How does a nanobody grip a surface that mixes greasy rings with charged side chains and exposed backbone? Nonpolar patches call for a close fit, while polar groups need partners to replace the water they lose. That is the problem posed by our target, a conserved Enterobacteriaceae protein with an FAD/NAD(P)-binding domain.

Target: MKKIAIVGAGPTGIYTLFSLLQQQTPLPISIFEQADEAGVGMPYSDEENSKMMLANIASIEIPPINCTYLEWLQKQEASHLQRYGVKKETLHDRQFLPRILLGEYFRDQFLRLVDQARQQKFAVAVYESCQVTDLQITNAGVMLATNQDLPSETFDLAVIATGHVWPDEEEATRTYFPSPWSGLMESKGRCV

Starting nanobody: QVQLVETGGGSVQAGDSLTLSCAASERLSGIFILGWYRQVPGKEREPVAALAIIVDYTNYADSVEGRFTISRDNAKNTMYLRMSSLKPEDTAVYYCAALDFGSGGDFYRYWGQGTQVTVSS

Every structure and outcome here comes from computer prediction, with nothing measured in an assay. Numbering is sequential along each chain rather than by an antibody scheme. All mutations are in the binder, and each variant is compared with the running best, initially the starting nanobody.

## Position 102

Is there any binding benefit from G102L?

Result: None. It's a predicted liability. Gly102 in CDR3 only grazes target His164, and with leucine the complex cannot be placed reliably. The loop may need glycine's small size or flexibility.

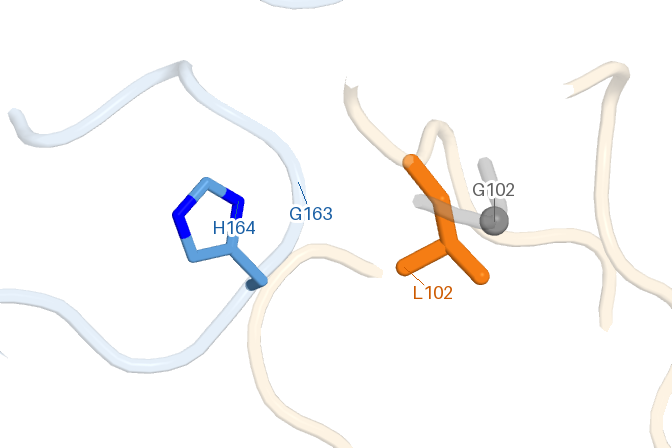
G102L near target Gly163 and His164, with the old side chain gray, the new one orange and target residues blue. Throughout, dashed lines are the polar contacts of just the one model drawn; the description keeps to bonds found in a majority of the models.

## Position 106

How does D106E fare against the running best?

Result: It is predicted to fare worse. Asp106 in CDR3 hydrogen-bonds to the backbone of target Asn56, whereas glutamate finds no steady partner. Packing on target Arg94 and Glu61 is also lost elsewhere. The charge is unchanged, so the extra methylene probably spoils the geometry.

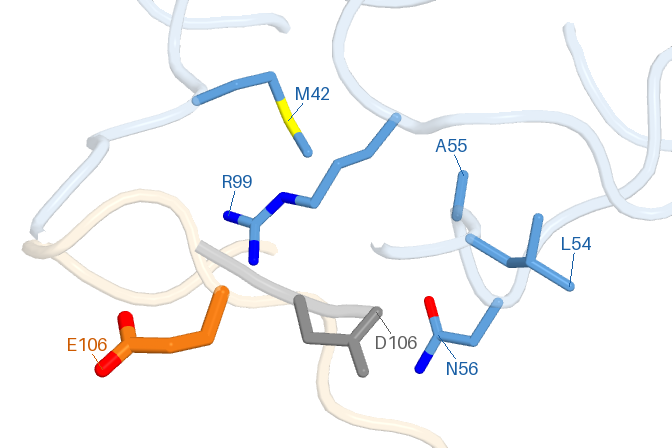
D106E near target Asn56 and Arg99.

## Position 32

What is the expected binding outcome of F32I?

Result: Probably much diminished binding. Phe32 in CDR1 packs against target Tyr15 and Trp181, and isoleucine leaves no credible pose. Apparently, being hydrophobic is not enough here.

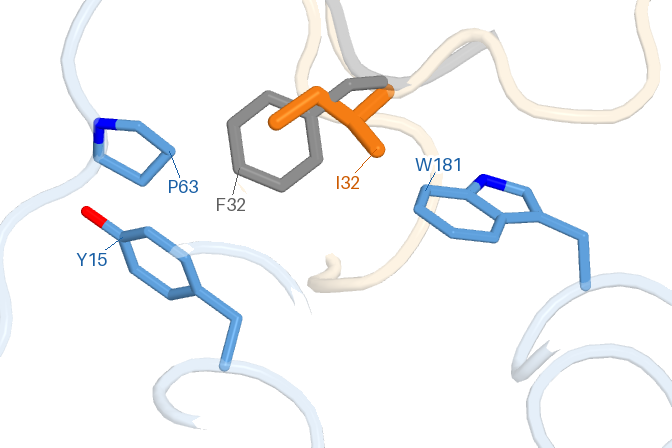
F32I, laid onto the earlier pose, near target Tyr15, Pro63 and Trp181.

## Position 50

Does A50S strengthen the binder's hold?

Result: No, predicted binding gets weaker. Ala50 in CDR2 rests against target Glu61, and with serine the pose becomes uncertain. Burying a hydroxyl may cost more than it returns.

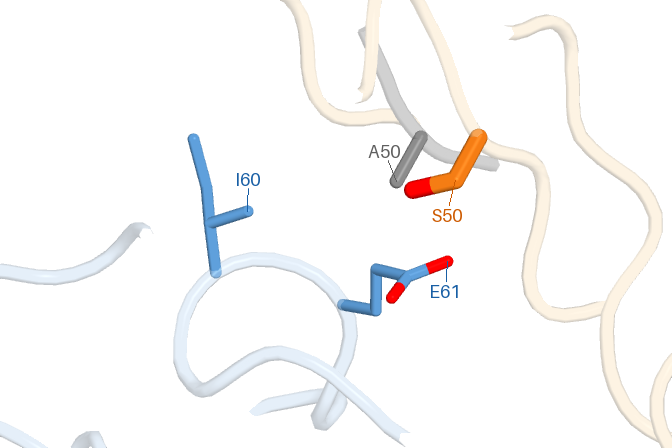
A50S near target Ile60 and Glu61.

## Position 55

Any binding benefit from V55I?

Result: None. It's a large predicted liability. Val55 in CDR2 nestles among target Tyr15, Phe18 and Pro63. Isoleucine adds just one carbon yet yields no dependable pose, suggesting a tight fit.

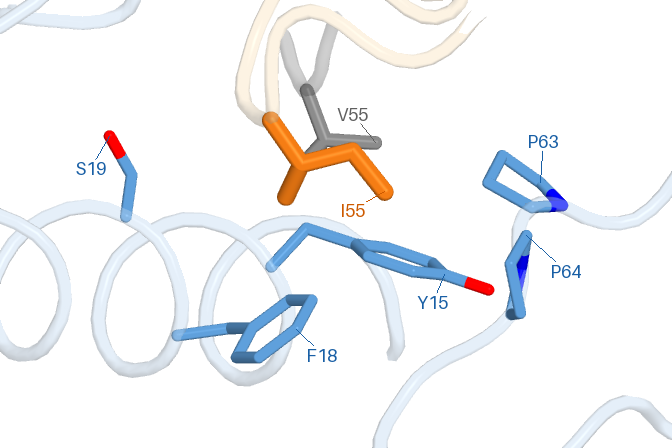
V55I near target Tyr15, Phe18 and Pro63.

## Position 109

How does R109T compare with the running best?

Result: It fares far worse in the prediction. Arg109 in CDR3 forms a salt bridge with target Glu61 and a hydrogen bond to the target's Asn56 backbone. Threonine, short and neutral, probably manages neither, and no trustworthy pose emerges.

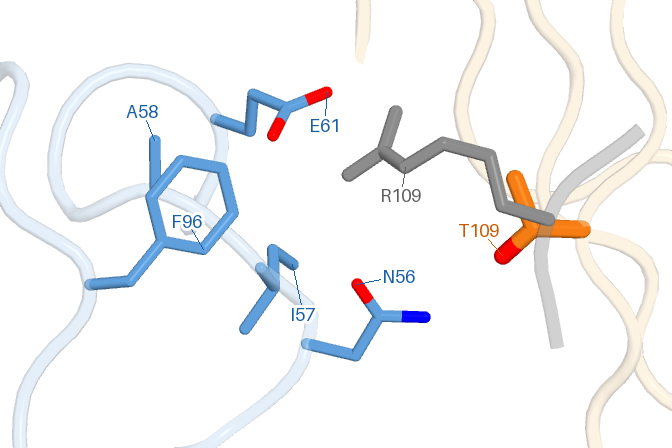
R109T, laid onto the earlier pose, near target Asn56 and Glu61.

## Positions 105 and 106

What should we expect from G105A+D106G?

Result: Probably much diminished binding. In CDR3, Gly105 skims target Gly41, Met42 and Pro43, while Asp106 bonds to the target's Asn56 backbone. The variant has no reliable pose. Removing that carboxylate is a plausible cause, but the mutations cannot be separated.

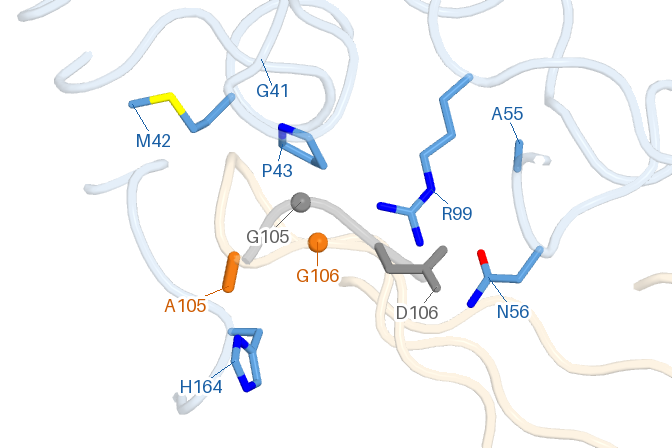
G105A+D106G near target Gly41, Met42, Pro43 and Asn56.

## Positions 31 and 107

Does I31L+F107R tighten the grip?

Result: No, predicted binding gets far weaker. The backbone of Ile31 in CDR1 bonds to target Trp181. Phe107 in CDR3 packs on target Ile57 and Leu102, and its backbone bonds to target Asn56. The mutated complex cannot be placed with confidence. Arginine likely suits that greasy patch poorly, though either mutation could be responsible.

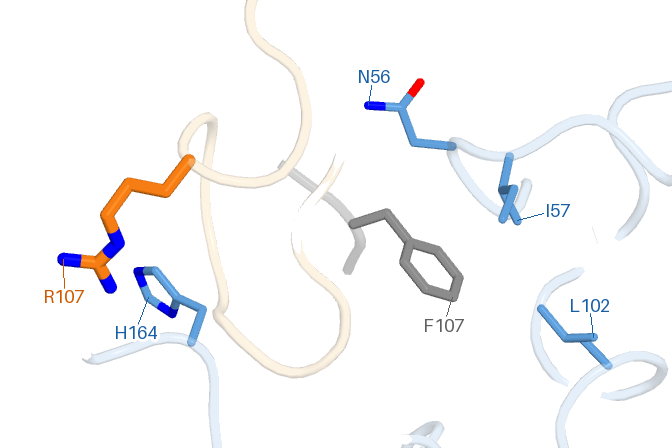
F107R, laid onto the earlier pose, near target Asn56, Ile57 and Leu102.

## Position 29

Is there any binding benefit from S29F?

Result: Yes, a predicted benefit. Ser29 in CDR1 makes a backbone hydrogen bond to target Trp181, yet phenylalanine has no steady contact. The pose shifts: binder Tyr57 gains packing on target Glu61, while binder Ala52 and Ile54 leave target Pro63 and Pro180, respectively. These contacts don't explain the gain. S29F joins the running best.

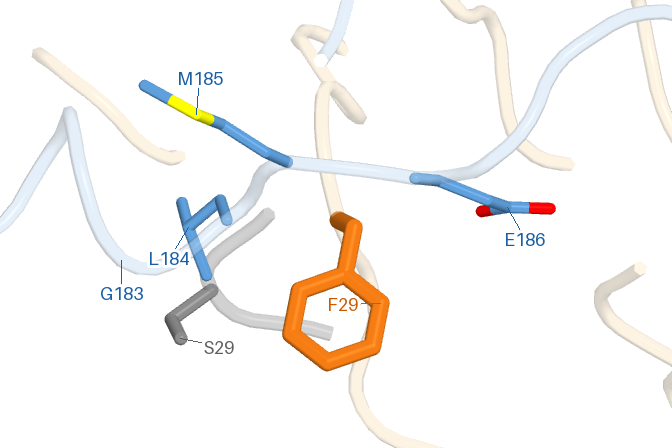
S29F, with the old binder laid onto the new pose, near target Met185 and Glu186.

## Positions 29 and 30

How does F29K+G30V fare?

Result: It is predicted to fare far worse. Neither original CDR1 residue touches the target steadily. Lys29 packs on target Trp166 and forms a salt bridge with target Glu169, while Val30 brushes target Ser179. However, the pose moves and binder Tyr57 loses target Glu61. A new salt bridge evidently guarantees nothing.

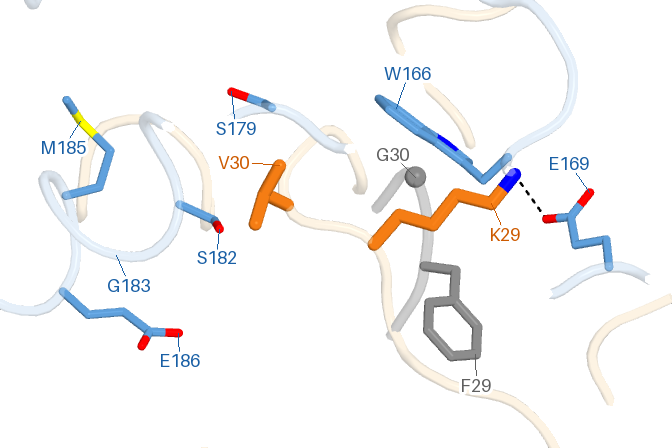
F29K+G30V near target Trp166, Glu169 and Ser179.

## Position 105

What is the expected outcome of G105K?

Result: Probably much diminished binding. Gly105 lies lightly against target Pro43 and Arg99; lysine keeps only the brush with Pro43, and the binder shifts. Perhaps the turn needs glycine, or a positive charge is unwelcome near that arginine.

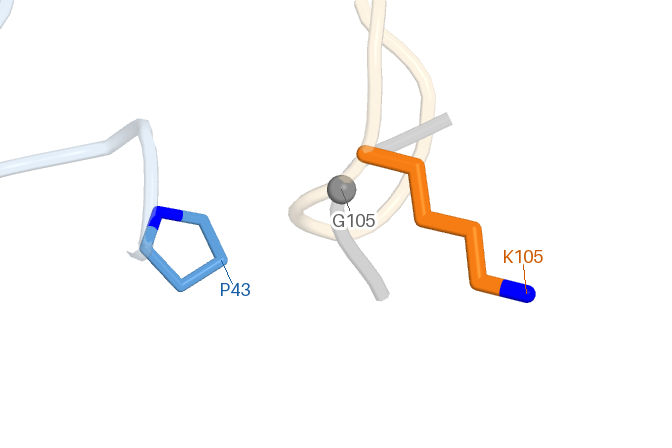
G105K near target Pro43.

## Position 99

Does L99N strengthen the hold?

Result: No, predicted binding weakens greatly. Leu99 in CDR3 packs on target Ile57, and asparagine gives no convincing pose. Its polar amide is presumably a poor partner for a hydrocarbon side chain.

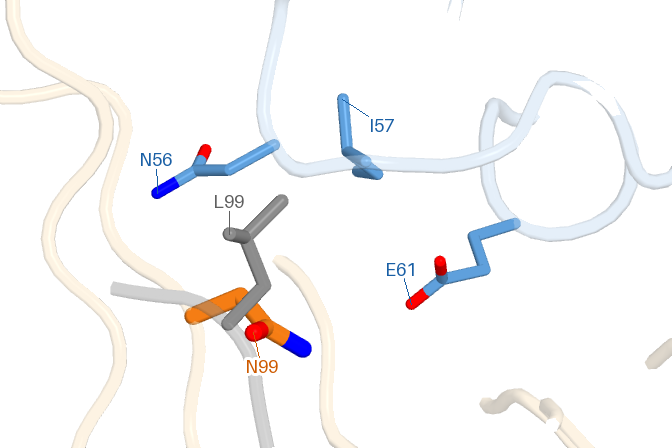
L99N near target Asn56, Ile57 and Glu61.

## Positions 29 and 103

Any binding benefit from F29G+S103G?

Result: None. It's a large predicted liability. Phe29 has no steady partner, and Gly29 merely grazes target Trp166, Glu169, Ser179 and Trp181. Ser103 in CDR3 packs on and hydrogen-bonds to target Thr162, whereas Gly103 keeps only faint contacts. The pose shifts, and two new glycines may loosen the loops too much.

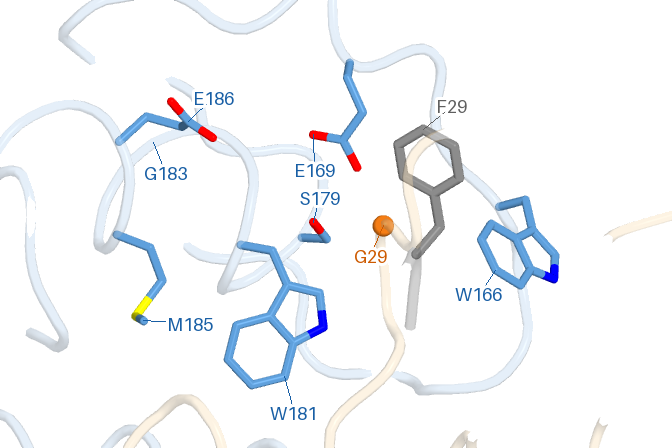
F29G near target Trp166, Glu169, Ser179 and Trp181.

## Position 33

How does I33K compare with the running best?

Result: It fares far worse in the model. Ile33 in CDR1 packs against target Glu61 and Pro63. Despite the nearby acid, lysine produces no reliable pose, suggesting that this spot needs compact, nonpolar packing.

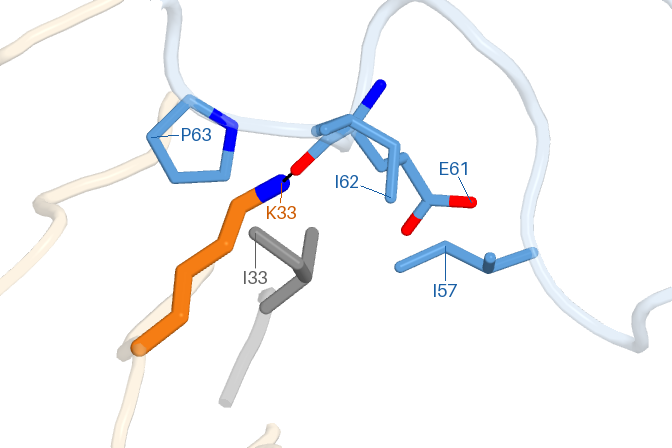
I33K near target Glu61 and Pro63.

## Position 28

What should we expect from L28I?

Result: Probably about unchanged binding. Neither side chain at this CDR1 position holds a target contact. The pose adjusts, with binder Gly30 gaining a backbone bond to target Trp181 and binder Phe32 leaving target Tyr15, among other changes that seem to balance. Leu28 stays.

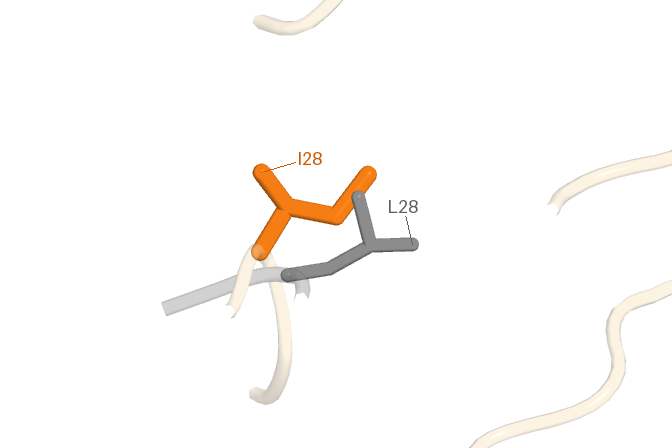
L28I, with no target residue close enough to draw.

## Position 32 again

Does F32D strengthen the binder's hold?

Result: Yes, it strengthens predicted binding. Phe32, by now packing only on target Tyr15, gives way to an aspartate that hydrogen-bonds to target Thr12. The pose shifts, and binder Phe107 gains packing on target Pro11. Isoleucine, tried in an earlier background, offered neither the ring nor a hydrogen bond, which may explain the contrast. F32D is carried forward.

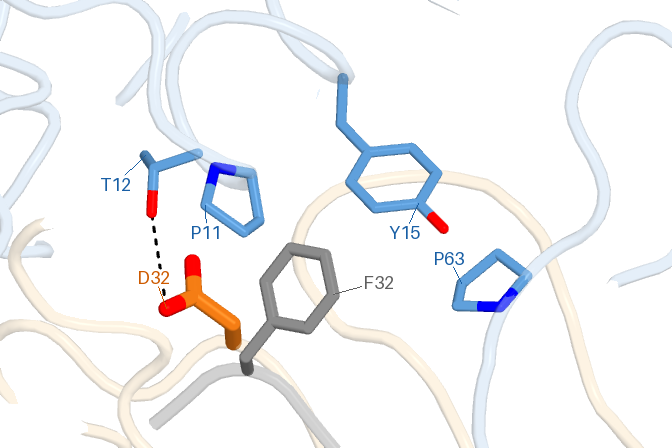
F32D near target Pro11, Thr12 and Tyr15.

## Positions 57 and 103

Is there any binding benefit from Y57R+S103G?

Result: Yes, a predicted benefit. Tyr57 in CDR2 bonds to the target's Ile60 backbone and packs along target Glu61 to Pro64. Arginine instead lies against target Phe18 and bonds to the backbone of target Pro64 and Ile65, a good use of its long chain and multiple donors. Position 103 only skims the target around Thr162, before and after.

As the pose shifts, binder Ala52 gains target Tyr15 and binder Val55 loses target Pro63, among other exchanges. Arginine is the tempting explanation, but neither mutation is tested alone. Both join the running best.

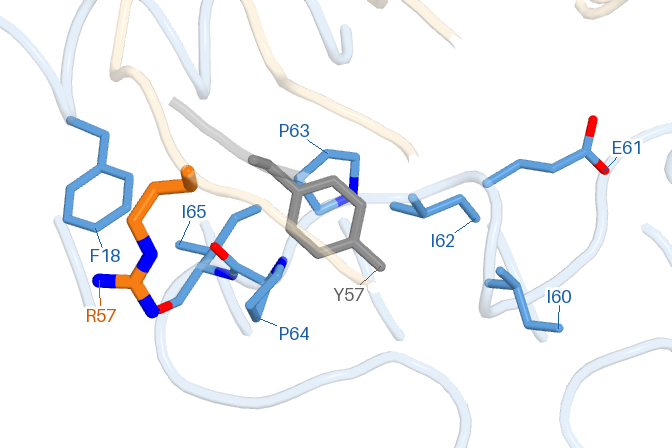
Y57R near target Phe18, Pro64 and Ile65.

## Position 109 again

How does R109K fare?

Result: It is predicted to fare about equally. Lysine keeps both the salt bridge to target Glu61 and the bond to the target's Asn56 backbone. Taken with the threonine variant, this suggests that reach and positive charge are what count. Arg109 stays.

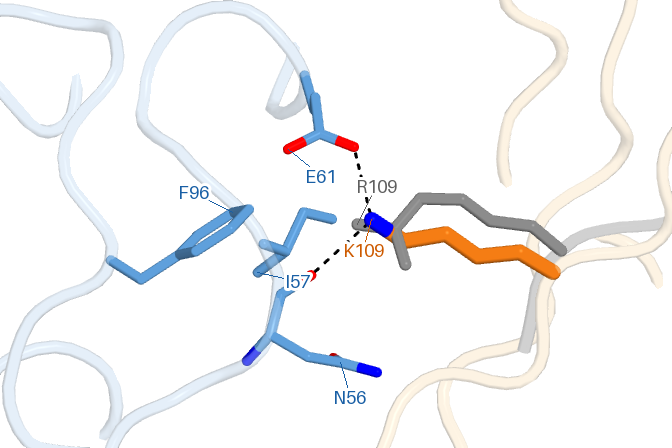
R109K near target Asn56 and Glu61.

## What this target wants

The overall best is S29F+F32D+Y57R+S103G, predicted to bind far better than the start, with a confidently modelled interface.

Final nanobody: QVQLVETGGGSVQAGDSLTLSCAASERLFGIDILGWYRQVPGKEREPVAALAIIVDRTNYADSVEGRFTISRDNAKNTMYLRMSSLKPEDTAVYYCAALDFGGGGDFYRYWGQGTQVTVSS

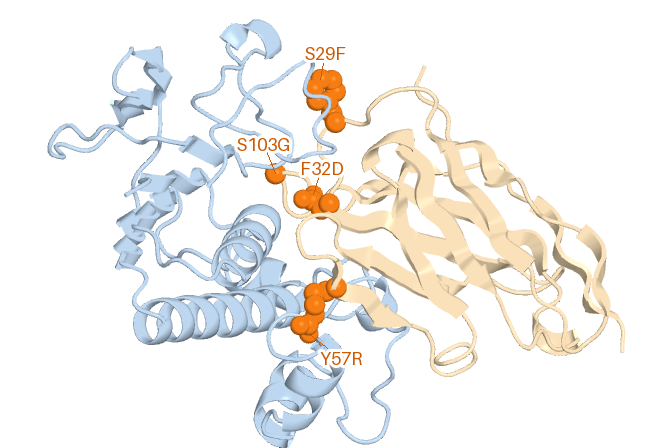
The final complex, with the target pale blue, the binder pale orange and side chains that differ from the start as orange spheres.

The predictions favor close nonpolar packing: binder Ile33 and Ala50 against target Pro63, binder Val55 against target Tyr15 and Phe18, and binder Phe107 against target Ile57 and Leu102. They also favor leucine over asparagine at binder position 99, and phenylalanine at 29, which ends up resting on target Glu169.

Among polar groups, they favor precise reach. Binder position 109 wants a long cation for target Glu61 and Asn56. Binder Asp32 supplies an acceptor for target Thr12, and binder Asp106 finally forms a salt bridge with target Arg99. Binder Arg57, introduced together with Gly103, offers donors to the backbone of target Pro64 and Ile65.

The predictions argue against replacing binder Gly102 or Gly105 with bulky residues, putting polar groups into nonpolar contacts, and assuming a conservative swap is safe: at positions 55 and 106, one extra carbon is enough to weaken modelled binding.